Target, a hemerythrin HHE cation binding domain-containing protein from Actinomycetes: MPGFLHRFRRPALSAREQLARLSSVLDRAAAVAPETETAVRACGAAGDVPGAIGHAGSELVSTYHRLREELNSIPVDRERAPLADEIGRLLQYHQWLMRTAVQLAFSLNQDPRREAMRRRLDGVGPPAARLQALRDQVAERLRSEP

Starting design, a 68-residue minibinder: MSAKEKFKKLLDEMTASEILKLLKRIKEKNPGNGKITEVFNEAIDDDDDDSGYTVIDVLEKIFDILKD

Co-folded model of the target and the binder:
Amino acid sequence: MPGFLHRFRRPALSAREQLARLSSVLDRAAAVAPETETAVRACGAAGDVPGAIGHAGSELVSTYHRLREELNSIPVDRERAPLADEIGRLLQYHQWLMRTAVQLAFSLNQDPRREAMRRRLDGVGPPAARLQALRDQVAERLRSEP
Amino acid sequence: MSAKEKFKKLLDEMTASEILKLLKRIKEKNPGNGKITEVFNEAIDDDDDDSGYTVIDVLEKIFDILKD
Repeated sequence: MPGFLHRFRRPALSAREQLARLSSVLDRAAAVAPETETAVRACGAAGDVPGAIGHAGSELVSTYHRLREELNSIPVDRERAPLADEIGRLLQYHQWLMRTAVQLAFSLNQDPRREAMRRRLDGVGPPAARLQALRDQVAERLRSEP
Repeated sequence: MSAKEKFKKLLDEMTASEILKLLKRIKEKNPGNGKITEVFNEAIDDDDDDSGYTVIDVLEKIFDILKD
């Protein structure tokens, strides 16, 4: 009976395995966050924006996309779902902001409204600090849980 | 390194304004190319937060068209 049903089940991850997978996503997001900070600020800087920033920003957008896909592939239980949801919101925000910054700086439409919006870009802000704090919190939970 | 990768590296040496000027020149030089016209029309129509093309995206699409 049990052997018959297991072929239709996905392997369940332990709480520790779930946290380890979530921590891995957070570590990689935290590792690229300074580059995103730099690129967003460069997109908002006065004057003409270097093409290298557009390339770097596009690569960062792809990185956040892959991290979101990986996050969505992690089977999490009810207890870890709120953590996974918060990580997802932070990844989505970083991805959205990076893409928006590149779109404003490298727009085909160079009107004064877009220029004003571009010039209001000032780094990532509080979500960047939250990402780092959340990464630290999950790492501590891994050290303290069996 | 592929021809497309070399092209992308050359764009790194240009600014946003210079890339835009290049795109405008390409449009002017290819008025009868329907595929190029379509790329520009798509980029203009999709100019919002979720789907807007950058001048870099458009130029990469045009590179693919002209390579064929």

The site spanned two stretches of the target. One ran from the loop residues D48, V49 and P50 into a helix carrying G51, A52, G54 and H55. The other ran from W96 to R114, with F106 and L108 offering hydrophobic surface among the polar R99, Q103 and Q110. All structures and binding changes described here were predicted computationally, not measured in the lab. Every mutation was in the binder, and each mutant was built on the working design, the best one up to that point.

## Mutant 1: position 52

G52->H replaced a loop glycine whose backbone hydrogen-bonded to target Q103. Predicted affinity stayed about the same, and the mutation was not kept. H52 retained the bond and also rested against Q103, apparently to little benefit.

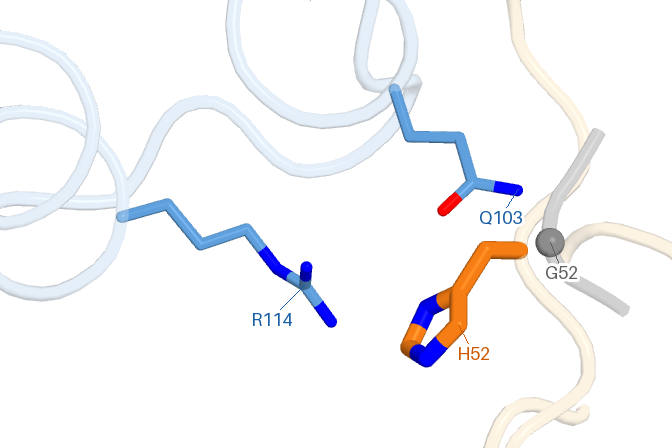
G52->H near target Q103 and R114, with the old side chain in gray, the new in orange and target residues in blue. The close-ups each come from a single predicted structure, whose polar contacts are dashed; the text counts only contacts that most of the models share.

## Mutant 2: positions 12, 16 and 54

This mutant combined D12->F, A16->M and T54->W. D12 had touched target A52 and H55, A16 target V49 and F106, and T54 target V102, Q103 and F106. By the model, it was far less likely to bind. It could not be placed reliably on the target; the larger side chains may have crowded the interface.

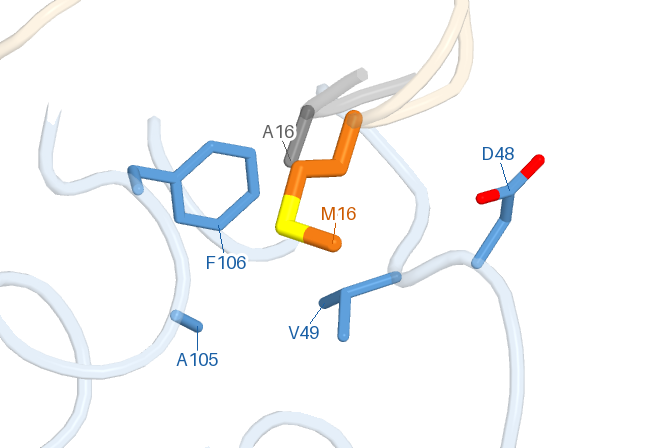
A16->M with target D48, V49, A105 and F106.

## Mutant 3: positions 12, 49 and 57

D12->N, D49->N and D57->E came next. D12 had shared a backbone hydrogen bond with target A52 and lain against H55, D49 had grazed target Q103, and D57 had no steady partner. Predicted affinity decreased. The binding geometry was uncertain, leaving no contacts to explain why such conservative mutations hurt.

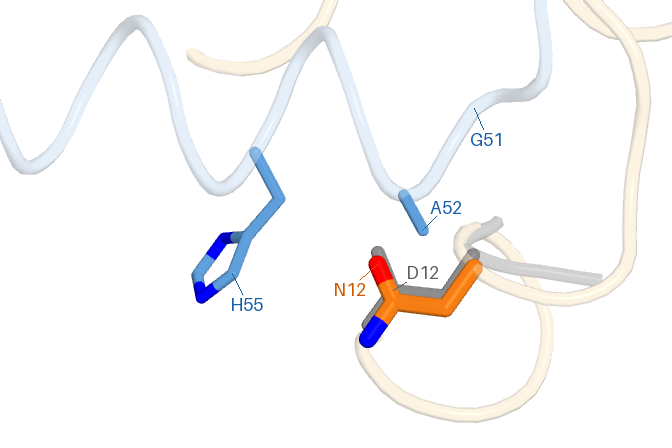
D12->N beside target G51, A52 and H55.

## Mutant 4: positions 20, 49 and 53

L20->Q changed a helix 2 leucine resting on target Q110, while D49->G and Y53->F changed loop residues that brushed target Q103 and L108, respectively. The set was expected to reduce affinity. Q20 hydrogen-bonded to target Q110 and the S107 backbone, G49 grazed target R99, and the F53 backbone bonded to that arginine. However, the binder shifted, losing backbone bonds to target A52 and Q103 and the contact of its T54 with target F106, which perhaps outweighed the gains.

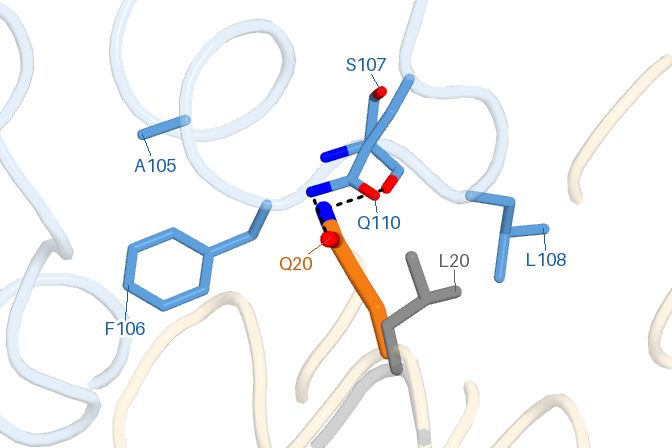
L20->Q among target A105, F106, S107, L108 and Q110.

## Mutant 5: positions 16, 17 and 52

A16->M, S17->H and G52->S altered residues that hydrogen-bonded to target V49, D48 and Q103, respectively. Predicted affinity fell sharply, and no dependable binding mode emerged. Since position 52 had tolerated histidine, added bulk at the start of helix 2 was the likelier cause, though it was not tested alone.

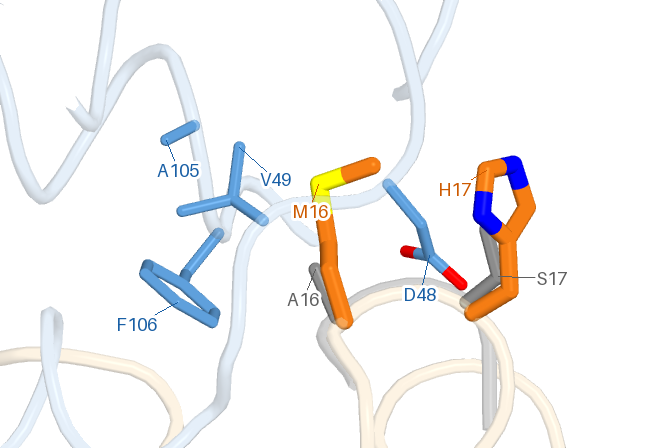
A16->M and S17->H near target D48, V49, A105 and F106.

## Mutant 6: positions 16, 20 and 53

A16->S was combined with L20->R and Y53->L. A16 had contacted target V49 and F106, L20 target Q110, and Y53, faintly, target L108. The model found the mutant about as likely to bind as the working design, which stayed in place. The S16 hydroxyl bonded to the target V49 backbone, and R20 to target Q110 and the A105 and S107 backbones. L53 made no steady contact and binder V58 left target L108, losses that may have offset the new bonds.

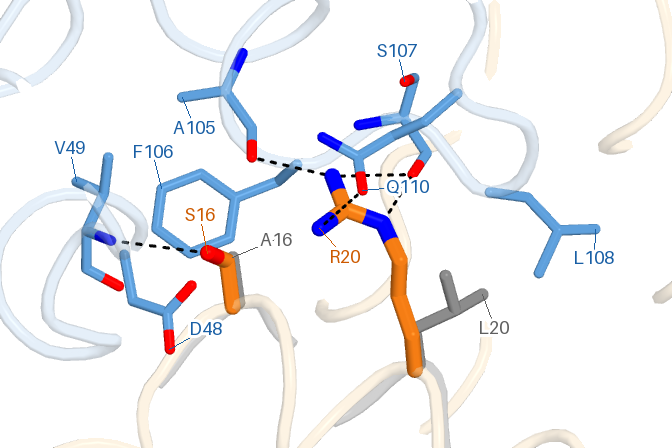
A16->S and L20->R with target V49, A105, F106, S107 and Q110.

## Mutant 7: position 56

I56->V shortened a helix 4 side chain lying against target G54 and F106. It was expected to reduce affinity, and the binder's placement became unreliable. With no side chain on G54 to meet it, valine may have been too short to fill the space.

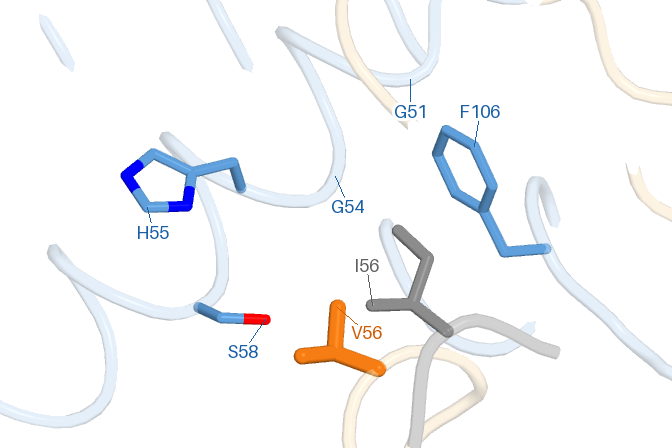
I56->V, overlaid on the working design's pose, near target G54, H55 and F106.

## Mutant 8: position 43

A43->F enlarged a helix 3 residue touching target L108. The mutant was less likely to bind, by the model. F43 reached both target Q103 and L108, but the binder moved and its T54 lost target Q103 and F106. The ring probably made room for itself at the expense of existing packing.

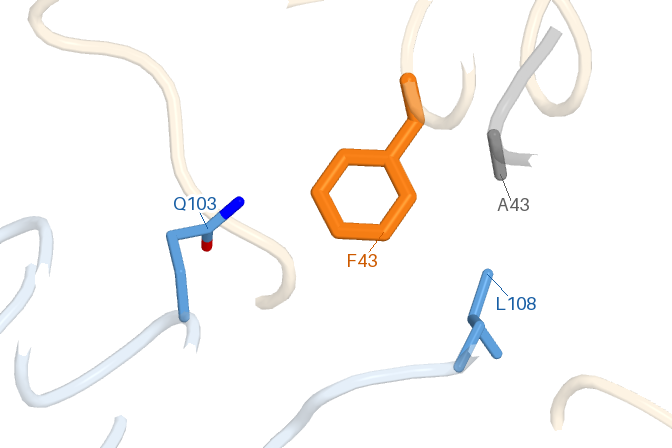
A43->F with target Q103 and L108.

## Mutant 9: position 15

T15->V swapped a hydroxyl for a methyl in a loop residue that both touched and hydrogen-bonded to target D48. Predicted affinity dropped. V15 still touched D48, but the bond was gone and the binder shifted. Because the two side chains are similar in shape, the hydroxyl was probably what suited this acidic partner.

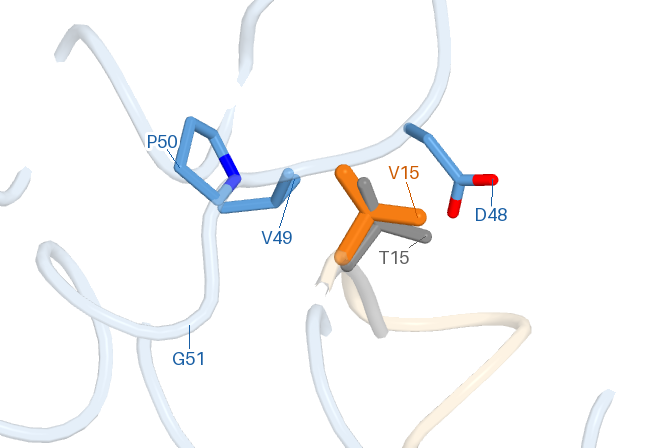
T15->V beside target D48, V49, P50 and G51.

## Mutant 10: position 16

A16->S was made alone, where alanine had shared a backbone hydrogen bond with target V49 and leaned on F106. Predicted affinity increased greatly, and this became the working design.

S16 kept both contacts, packed against target V49 and added a side-chain hydrogen bond to its backbone. Binder K8 and I56 also came against target H55, and binder D12 now hydrogen-bonded to it. Serine probably satisfied an exposed backbone group while remaining small enough to fit. The companion mutations in mutant 6 had apparently masked this benefit.

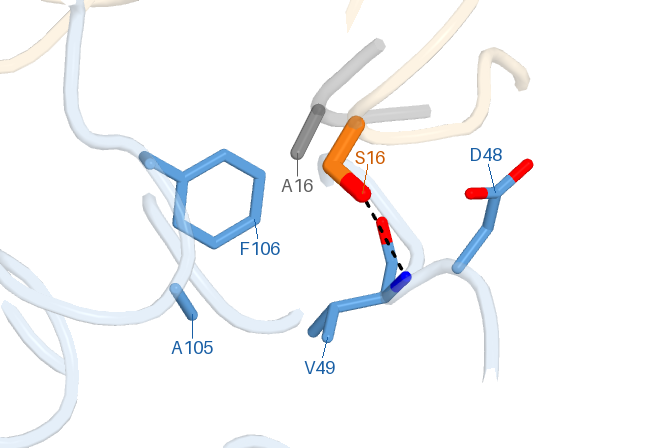
A16->S near target D48, V49, A105 and F106.

## Mutant 11: positions 20, 47 and 56

L20->R, D47->P and I56->L were made together. In the working design, L20 touched target Q110, D47 had no steady partner, and I56 met target G54, H55 and F106. The combination was expected to enhance affinity, and all three mutations joined S16 in the working design.

R20 stayed against target Q110 while hydrogen-bonding to the A105 and S107 backbones, P47 rested on target R114, and L56 kept target G54 and F106. Arginine's long reach suits backbone carbonyls, and leucine, unlike valine, preserves isoleucine's volume. Either may have mattered, but no mutation could be credited separately.

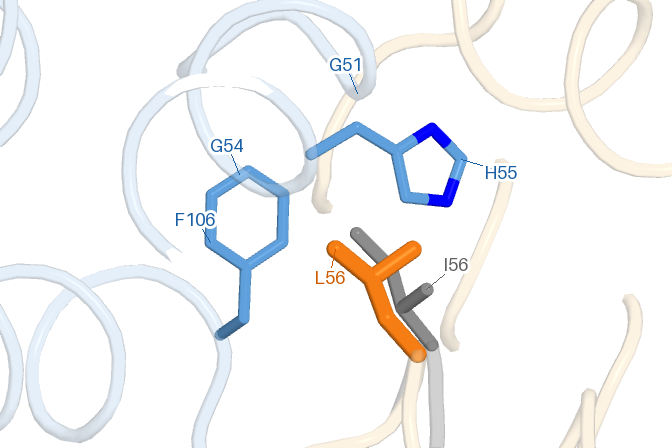
I56->L with target G51, G54, H55 and F106.

## Mutant 12: position 2

S2->T altered a residue near the N-terminus with no lasting target contact. Predicted affinity was essentially unchanged, so serine stayed. T2 was likewise away from the target, which probably explained the indifference.

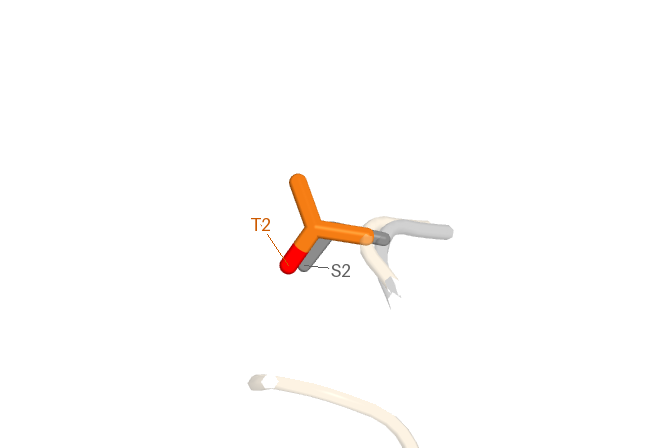
S2->T, with no target residue close enough to show.

## Mutant 13: position 8

K8->E reversed the charge of a helix 1 residue lying against target H55. By the model, binding became far less likely. E8 found no steady partner, binder L11 also lost target H55, and binder V58 lost target L108. Glutamate may have lacked the reach to cover the histidine, or been repelled by binder D12 one turn away.

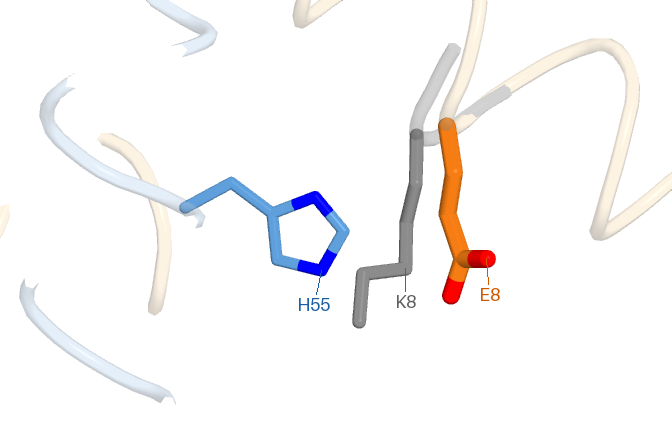
K8->E beside target H55.

## Mutant 14: positions 12, 44 and 47

This mutant carried D12->A, I44->V and P47->Q. D12 had hydrogen-bonded to target A52 and H55, I44 had no regular contact, and P47 had touched target R114. Predicted affinity decreased. A12 kept the backbone bond to target A52 but lost H55, neither V44 nor Q47 engaged the target, and the binder shifted. Losing the H55 bond or the R114 contact could have been responsible.

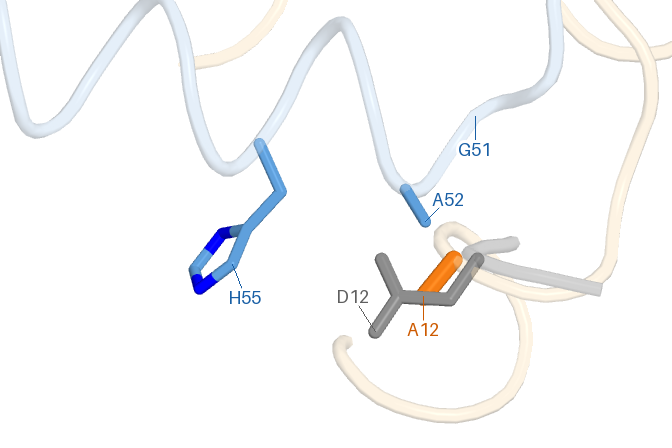
D12->A near target G51, A52 and H55.

## Mutant 15: position 25

R25->E reversed a helix 2 charge that had no steady target partner. It was expected to leave affinity much as it was, and was not carried forward. E25 also stayed clear of the target, suggesting that charge mattered little there.

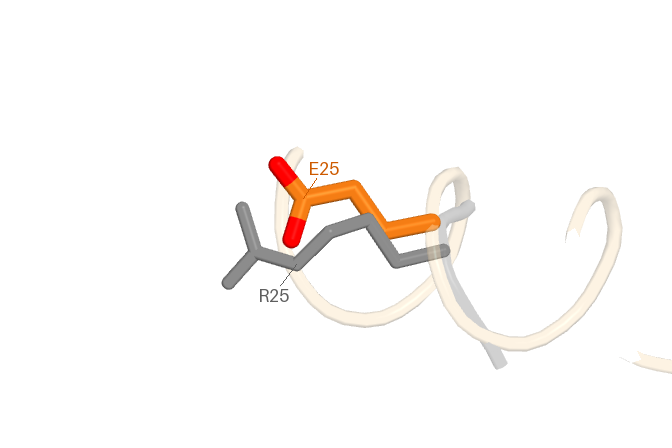
R25->E, with no target residue near enough to draw.

## Mutant 16: positions 16, 17 and 52

S16->W, S17->K and G52->E were combined. S16 had contacted target V49 and F106, S17 had bonded to target D48, and the G52 backbone to target R99 and Q103. Predicted affinity decreased steeply, and the model settled on no trustworthy arrangement. Tryptophan was plausibly too large for position 16, echoing the methionine mutants, although the other mutations may have contributed.

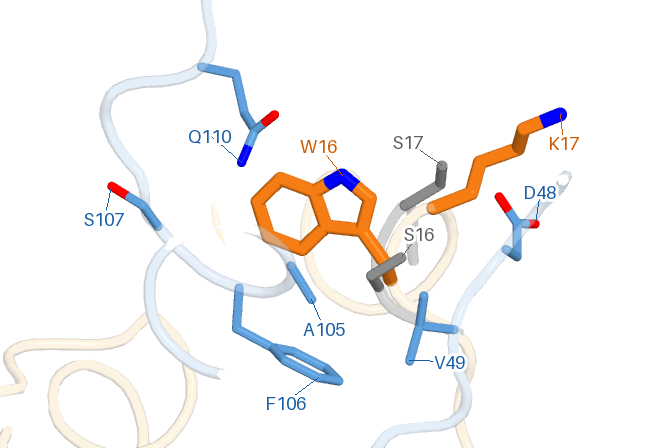
S16->W and S17->K among target D48, V49, F106 and Q110.

## The final design

The best design was mutant 11, carrying A16->S, L20->R, D47->P and I56->L. Its predicted affinity was far above that of the start, and its interface was modelled with confidence.

Final sequence: MSAKEKFKKLLDEMTSSEIRKLLKRIKEKNPGNGKITEVFNEAIDDPDDDSGYTVLDVLEKIFDILKD

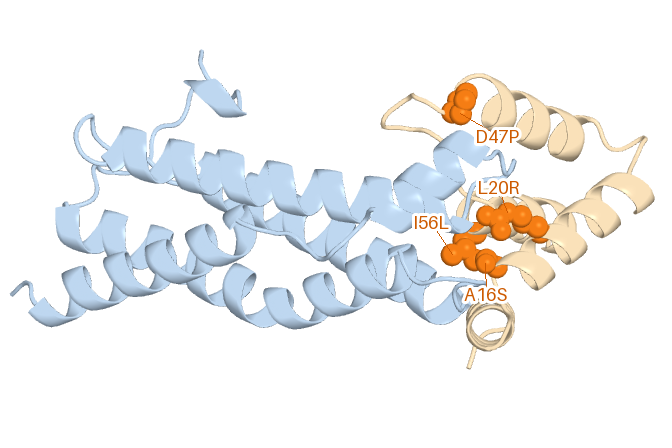
The final complex, with the target in pale blue, the binder in pale orange and the mutated side chains as orange spheres.

## What the target wanted

The predictions favored small hydroxyl side chains along the target's D48 and V49 loop: binder T15 and S17 for the carboxylate, and especially S16 for the V49 backbone. Around target H55 they favored keeping binder K8 for packing and D12 for hydrogen bonding. Binder T54, V55, L56 and V58 covered the hydrophobic patch at target F106 and L108, with position 56 apparently needing the bulk of leucine or isoleucine. Binder R20 and P47 were favored as part of a set with L56.

On their own, glutamate at binder position 8, valine at 15 or 56, and phenylalanine at 43 each lowered predicted affinity. So did every combination that replaced D12 or put a large residue at 16, making those changes worth avoiding too.